The target is the thiosulfate sulfurtransferase GlpE: MIRKQEITTFEFPEGAVIWDVRDTKAYTEAHVKGAVNRPIAEITSDSLTQVAADQPIYILCGGGSKAPRAAELLDGFDASREYVVLMGGTRAARDAGLPLEQGA

The starting binder is a nanobody (VHH), numbered sequentially along its chain: QVKLEESGGGLVQAGGSLRLSCAASGRTFSINAMGWFRQTPGKERELVAAIYIKYDFTHYADSVKGRFTISRDNAKSTVYLQMNSLKPEDTAVYYCAAKGLFRGFAYWGPGTQVTVSS

Structure prediction before any mutation:
């Protein structure tokens, strides 16, 4: 199941699984605090094996189509999970002053 | 409702080629993706290839990259799976499937057997 939510109104649950699906170069330069890099080009059905079946996966990118594309791909692998596209992505997070980090 | 009809399966020698076709009919405007799954006895269905219509991209399982090609006709009602350099490991029932916006692949064809002999 895929839902959408604006990143600027998102209250990050403790222990949230947050995937940044941009390429690693973009992620390393700046990323939302707590996000783990899962480049869309590297996502396979095996990417889900490390996430508990009942845990939602929050997905973001720079603010374009990569996050909704990754959600569609993952929903095709396992439709029983909840996928949440964080609309606006890293650009909206930066503009709103949300915590960002650098590095891997 | 969406109805899917497959064709093109059969018996082929290793190294050979087959082309599968899947025609979609009914309320096809709601289809976001179409693709091919395969299943061998005792195993879960495996996504082989998909074309994501809304976002205009394709996905392939690692085991078929470079050998299989998914394509769609301009009418957006039929998808094809060109299977080249076939291996005995590709032997399976191949299912056409279609995906809407809200849930995973919800529409399925009856399946077509592909058998690759060594």
């Amino acid at each position: 199941m895929i839902r959408k939510q604006e990143i600027t109104t998102f209250e990050f649950p403790e222990g949230a699984v947050i995937w940044d699906v941009r390429d690693t170069k973009a992620y390393t330069e700046a990323h939302v605090k707590g996000a783990v890099n899962r480049p869309i080009a590297e996502i396979t059905s095996d990417s889900l094996t490390q996430v508990a079946a009942d845990q939602p996966i929050y997905i973001l990118c720079g603010g374009g189509s990569k996050a909704p594309r990754a959600a569609e791909l993952l929903d095709g692998f396992d439709a029983s999970r909840e996928y949440v596209v964080l609309m606006g992505g890293t650009r909206a997070a930066r503009d709103a002053g949300l915590p960002l980090e650098q590095g891997a | 409702q969406v109805k899917l009809e497959e064709s093109g399966g059969g018996l082929v020698q290793a190294g050979g080629s087959l082309r599968l076709s899947c025609a979609a009919s009914g309320r096809t405007f709601s289809i976001n993706a179409m693709g091919w799954f395969r299943q061998t006895p005792g195993k879960e269905r495996e996504l082989v290839a998909a074309i994501y219509i809304k976002y205009d991209f394709t996905h392939y399982a690692d085991s078929v990259k470079g050998r299989f090609t998914i394509s769609r006709d301009n009418a957006k009602s039929t998808v094809y799976l060109q299977m080249n350099s076939l291996k005995p490991e590709d032997t399976a029932v191949y299912y056409c499937a279609a995906k809407g916006l809200f849930r995973g692949f919800a529409y399925w064809g009856p399946g077509t057997q592909v058998t690759v002999s060594s």

All structures and binding outcomes described here come from computational prediction rather than measurement.

The first variant carries K99A, in the binder's CDR3, and predicted affinity falls relative to the starting design, which serves as the reference. K99 forms salt bridges with E72 and D75, acidic residues one helical turn apart on the target, and also rests against D75. Alanine has neither the charge nor the reach to do this, and the variant cannot be placed reliably on GlpE.

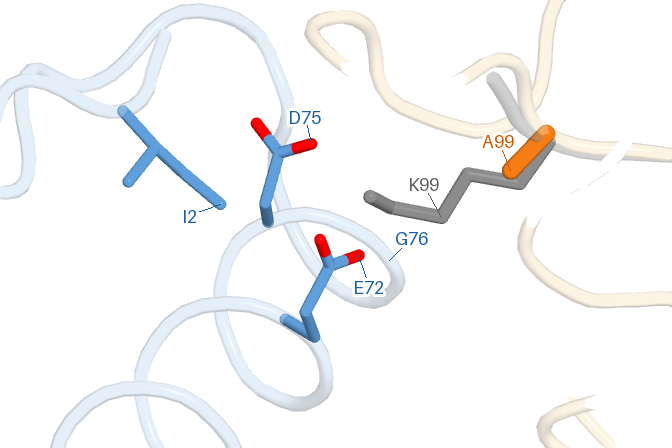
K99A overlaid on the reference pose near target I2, E72, D75 and G76, with the old side chain in gray, the new one in orange and target residues in blue. Each close-up shows one of several predicted models, with close polar atoms joined by dashes; the text counts only contacts that most of the models share.

With R103K, also in CDR3, predicted affinity drops. The arginine only grazes target D75, yet the lysine variant has no dependable binding pose. Both side chains are positive, so arginine's length or its broad guanidinium group may matter, although so faint a contact does not explain the loss.

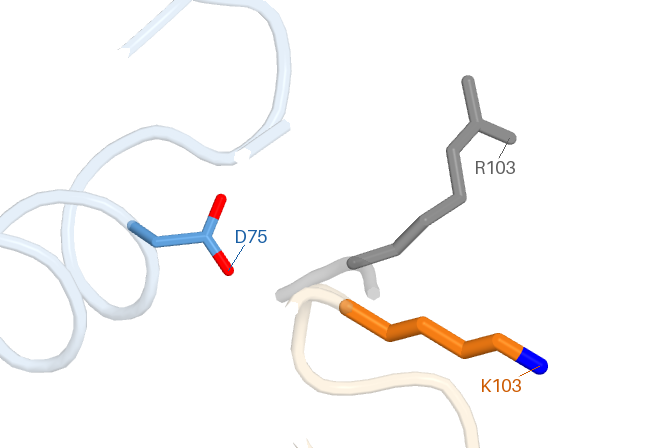
R103K beside target D75.

K99G lowers predicted affinity. Glycine removes the side chain that pairs with target E72 and D75, and the position of the binder becomes uncertain. It also makes the backbone more flexible, but since alanine fares poorly too, the missing salt bridges are the simpler explanation.

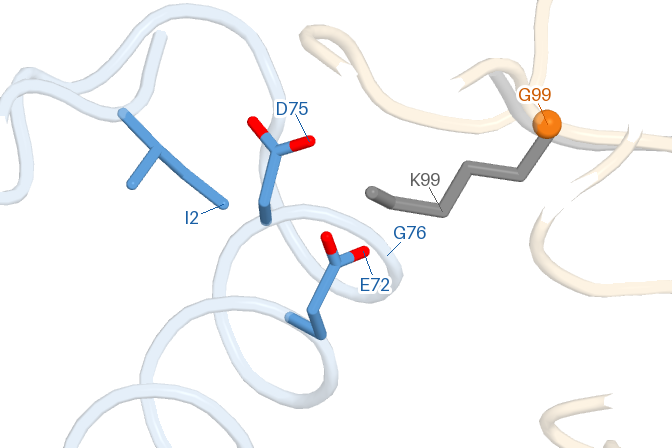
K99G overlaid on the reference pose, with target I2, E72, D75 and G76.

Predicted affinity also falls with K99V, and no clear complex emerges. Valine offers more hydrocarbon than alanine or glycine, but it is short, branched and uncharged. Nonpolar bulk is apparently no substitute for an amino group that reaches the target's E72 and D75 carboxylates.

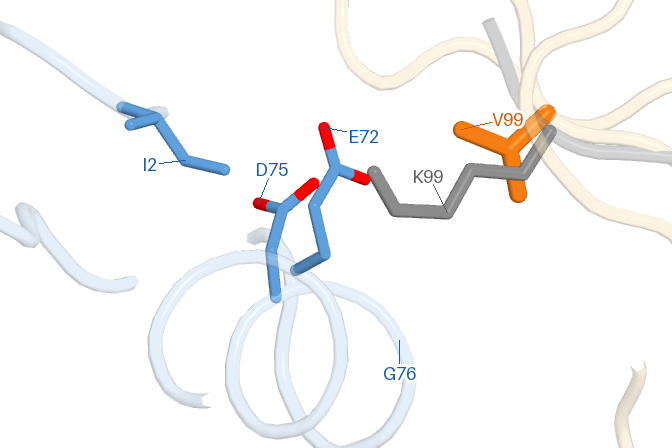
K99V overlaid on the reference pose, with target I2, E72, D75 and G76.

The substitution R103G brings a fall in predicted affinity. The light contact with target D75 is no longer possible, and the binder's placement is unresolved. Together with the lysine result, this suggests that arginine contributes more than its contacts in the starting model reveal.

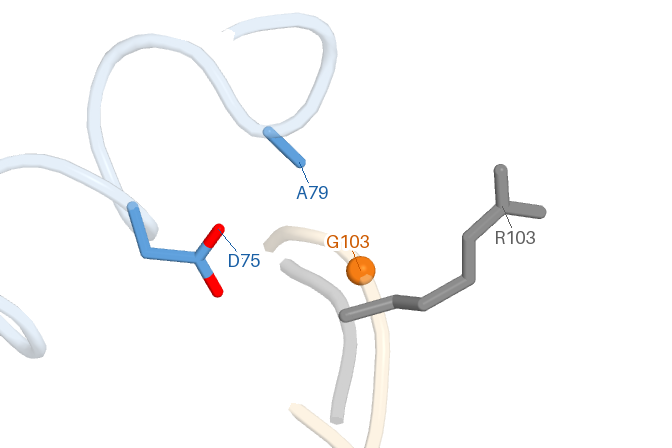
R103G with target D75 and A79.

In CDR2, F57V reduces predicted affinity. The binder's F57 lies against target R69, and an aromatic face is a good partner for both the aliphatic stem and the charged end of an arginine. Valine probably cannot cover the same surface, and the variant yields no trustworthy pose. The starting design remains the reference.

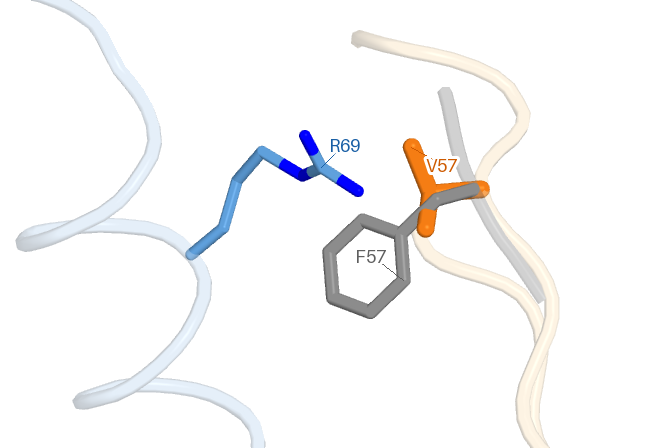
F57V overlaid on the reference pose beside target R69.

Predicted affinity rises with F102G, in CDR3. The phenylalanine only brushes M1 and I2 at the target's N-terminus, and the glycine instead makes marginal contact with D75. The neighboring binder residue R103 now settles against target M1, while K99 loses its packing against D75 but keeps its salt bridges. Removing a bulky, little-used ring may give the loop room or flexibility to seat R103. This variant becomes the reference.

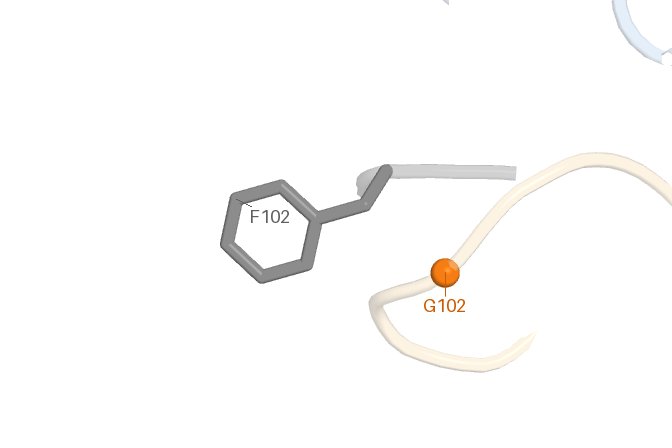
F102G, with no target residue close enough to be drawn.

Adding Y52F in CDR2 raises predicted affinity sharply. The ring sits against target E72 and L73 both before and after, and the only chemical difference is the loss of a hydroxyl. The new contacts appear elsewhere: the backbone of binder D56 hydrogen-bonds to target R69, and binder R103 presses against target D75 and forms a salt bridge with it. One interpretation is that the hydroxyl is poorly accommodated beside the helix, and that a plain ring lets both loops sit better. The reference now carries Y52F and F102G.

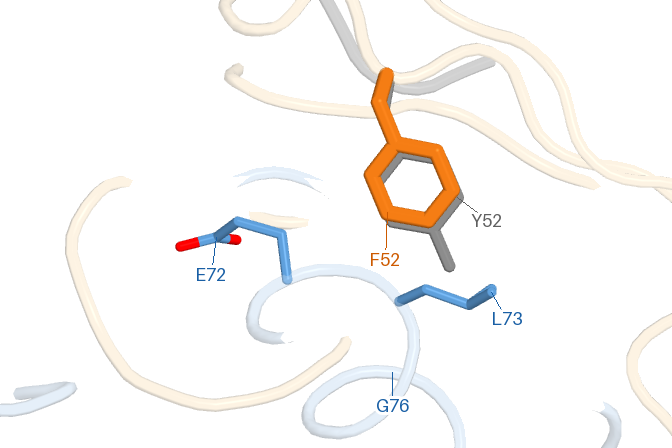
Y52F with target E72, L73 and G76.

When R103K is made in this new background, predicted affinity falls. Here the arginine is extensively engaged: it lies against target M1, I2, D75 and A79, forms the salt bridge with D75, and hydrogen-bonds to the backbone of A79 and R81. Lysine retains only the packing against A79. A guanidinium group can donate hydrogen bonds to several partners across a wide plane, which probably explains why preserving the charge alone is insufficient.

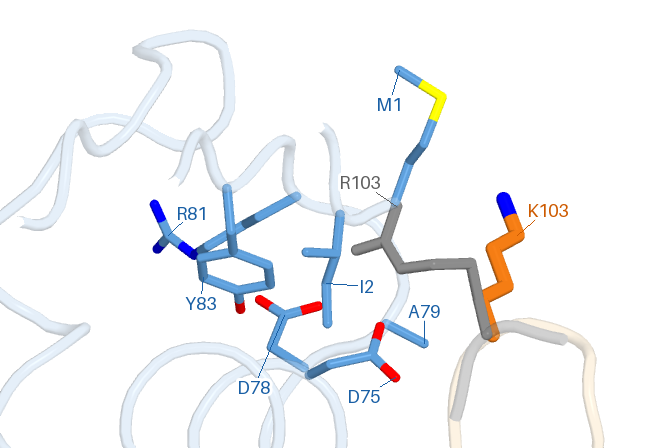
R103K among target M1, I2, D75, D78, A79, R81 and Y83.

L101E, in CDR3, leaves predicted affinity essentially unchanged. Leucine and glutamate each make only glancing contact with target M1. Tolerance of a switch from hydrophobic to charged suggests that this side chain faces mostly solvent. The reference keeps its leucine.

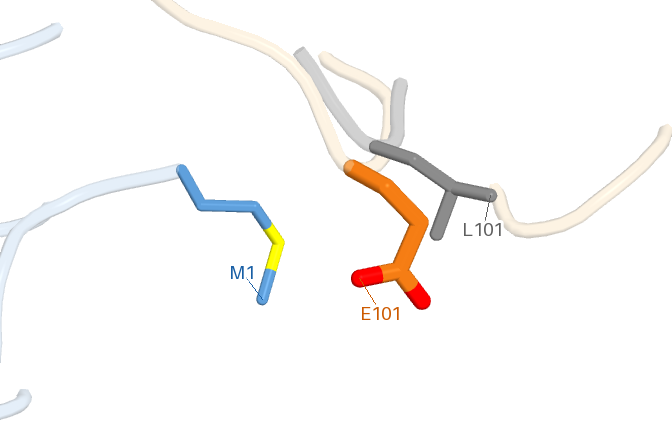
L101E beside target M1.

Predicted affinity falls steeply with F52E. The ring that covers target E72 and L73 gives way to a carboxylate, and the model no longer settles on a pose. Glutamate would be a poor partner for the leucine and would be repelled by E72. Across tyrosine, phenylalanine and glutamate, the least polar side chain does best at this position.

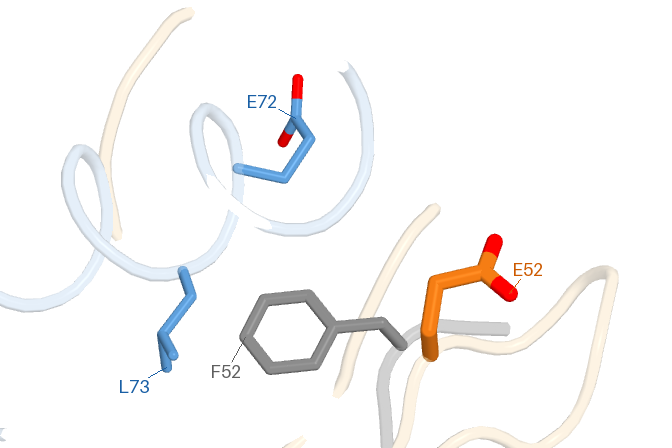
F52E overlaid on the reference pose, with target E72 and L73.

G100I, in CDR3, makes little difference to predicted affinity. Neither residue touches the target consistently, but contacts shift around it. Binder K54 and F57 gain packing against target E72, and binder Y55 gains a hydrogen bond to target K4. Meanwhile, binder F57, H59 and R103 lose their packing against target L73, F77 and M1, respectively. The gains and losses may roughly cancel, and the substitution is not carried forward.

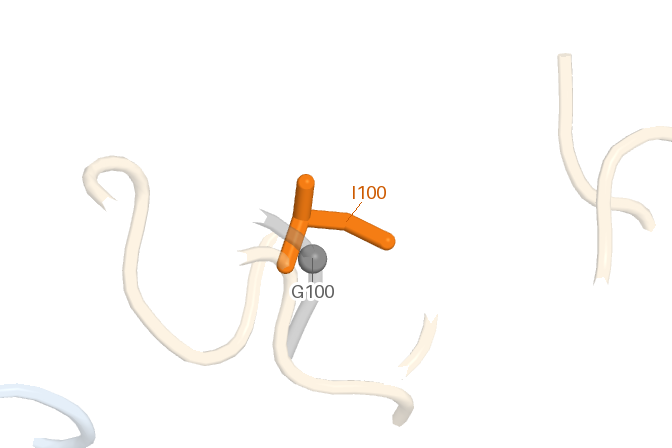
G100I with the earlier binder overlaid on the new pose and no target residue close enough to be drawn.

F105Q, further along CDR3, causes a large fall in predicted affinity. The binder's F105 rests on G76 in the target helix. Because glycine has no side chain, it exposes a patch of backbone that a flat ring can approach closely. Glutamine is polar and flexible, probably a poor cover for that patch, and the variant has no well-defined pose.

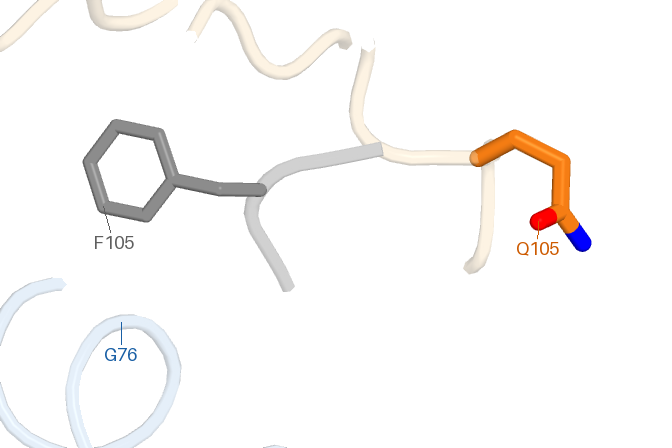
F105Q overlaid on the reference pose beside target G76.

Reversing a charge with K99E sends predicted affinity far down. In the reference, K99 still bridges target E72 and D75. Glutamate would place a negative charge next to both, turning attraction into repulsion, and no credible complex is obtained. This agrees with the neutral substitutions at position 99, all of which point to a need for positive charge.

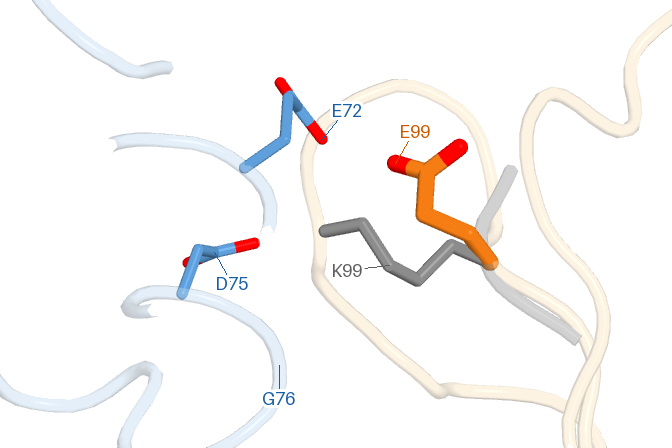
K99E overlaid on the reference pose, with target E72, D75 and G76.

In CDR1, F29S holds predicted affinity about level. Neither phenylalanine nor serine makes a lasting contact with GlpE, so even this large change in size and polarity seems to matter little to the modelled interface. The reference stays as it is.

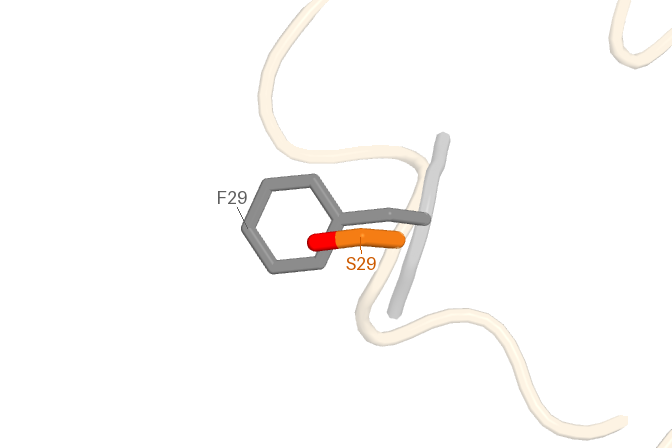
F29S, with no target residue near enough to be drawn.

With G104I, in CDR3, predicted affinity drops heavily. The binder's G104 hydrogen-bonds to target D75 through its backbone, whereas the isoleucine variant cannot be positioned with any certainty. Isoleucine has the same backbone groups, so the likely problem is geometric: its branched side chain may block the close approach or disfavor a loop conformation that glycine allows.

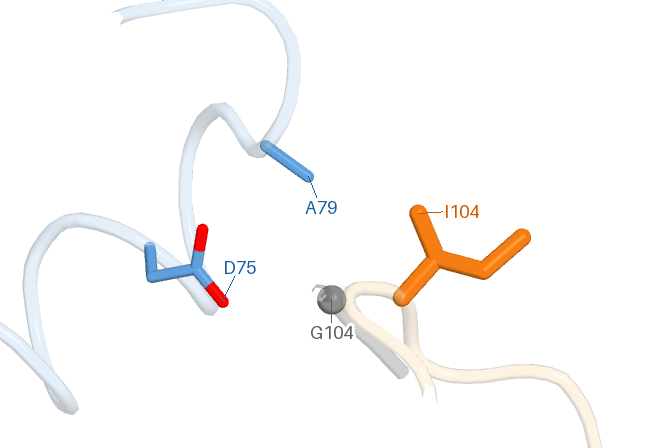
G104I with target D75 and A79.

Predicted affinity declines with F105I, though less than with glutamine. The complex still takes a defined shape, but isoleucine only skims target G76. Binder F57 and H59 lose their packing against target L73 and F77, respectively, and a new hydrogen bond from H59 to the backbone of target I43 does not make up the difference. Losing the flat ring appears to disturb the fit as far away as CDR2.

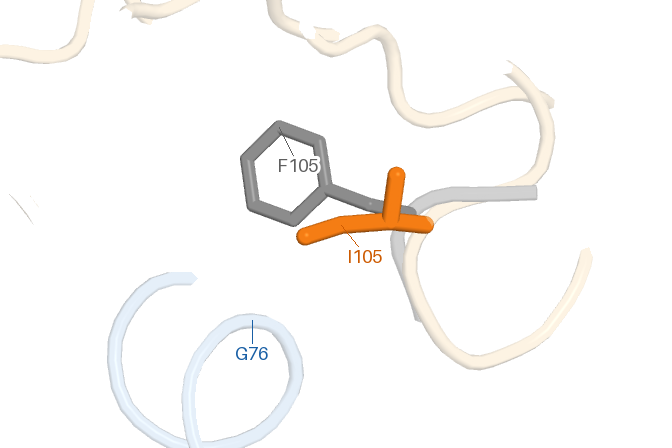
F105I beside target G76.

F105L produces a steep fall in predicted affinity and leaves the pose in doubt. Leucine is hydrophobic like phenylalanine, but it cannot lay a planar face on target G76. The contacts do not explain why it does worse than isoleucine. Still, the glutamine, isoleucine and leucine results all suggest that this site needs aromatic shape as well as hydrophobicity.

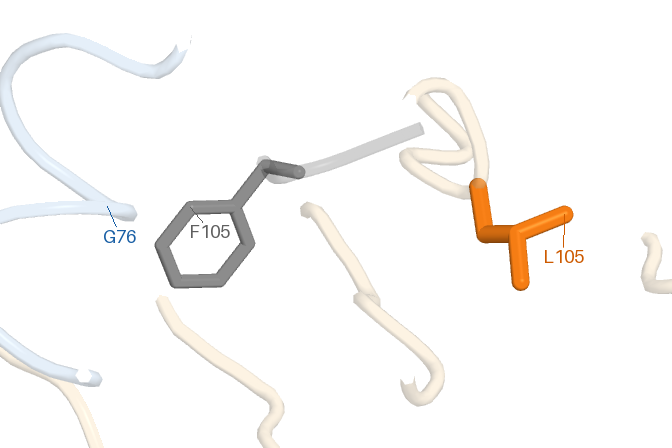
F105L overlaid on the reference pose beside target G76.

Y55R, in CDR2, lowers predicted affinity greatly. The tyrosine nestles against target P68 and E72, while its backbone hydrogen-bonds to R69. With arginine, no reliable arrangement is found. Although arginine could in principle pair with E72, it gives up the ring against the proline and brings positive charge near the target's K4 and R69, and either effect could account for the loss.

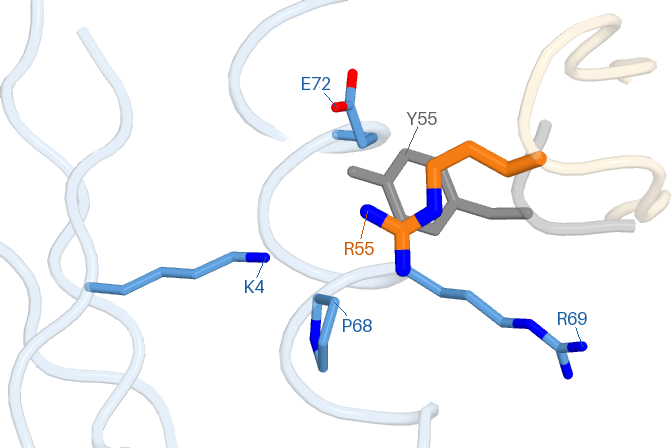
Y55R with target K4, P68, R69 and E72.

The best design overall carries Y52F and F102G. Its predicted affinity is far above that of the starting nanobody, and its interface is modelled with confidence. Its sequence is: QVKLEESGGGLVQAGGSLRLSCAASGRTFSINAMGWFRQTPGKERELVAAIFIKYDFTHYADSVKGRFTISRDNAKSTVYLQMNSLKPEDTAVYYCAAKGLGRGFAYWGPGTQVTVSS

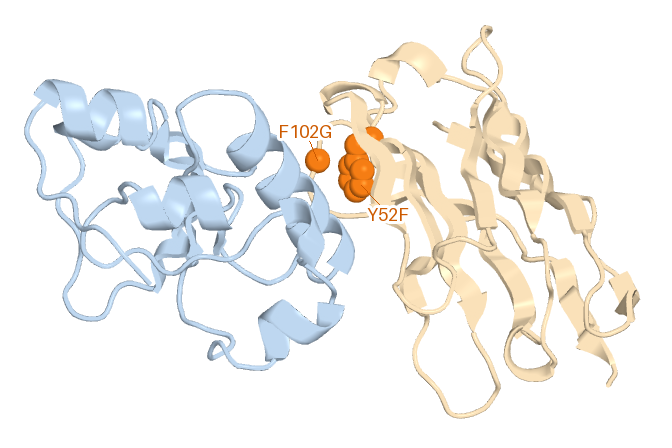
The whole final complex, with the target in pale blue, the binder in pale orange and the positions that differ from the start, 52 and 102, as orange spheres.

The predictions favor a binder that covers the GlpE helix from P68 to F77 with rings and meets its acidic residues with positive charge. In CDR2, they favor phenylalanine at 52 against target E72 and L73, tyrosine at 55 against P68 and E72, and phenylalanine at 57 against R69 and L73. The backbone at binder positions 55 and 56 hydrogen-bonds to target R69. Binder H59 contacts target L73 and F77, and framework residue L47 also contacts F77, though neither binder position is tested by substitution.

In CDR3, the predictions favor lysine at 99 to bridge target E72 and D75, and arginine specifically at 103 to join D75 with the backbone of A79 and R81. Glycine is preferred over phenylalanine at 102. Glycine at 104 lets the backbone reach target D75, and phenylalanine at 105 supplies a flat face for G76.

The changes to avoid, according to the predictions, are neutral or acidic residues at 99, polar groups at 52, lysine or glycine at 103, bulk at 104, and the replacement of rings at 55, 57 or 105 with nonaromatic side chains. Binder positions 29, 100 and 101 tolerate the substitutions tried, with no clear gain in predicted affinity.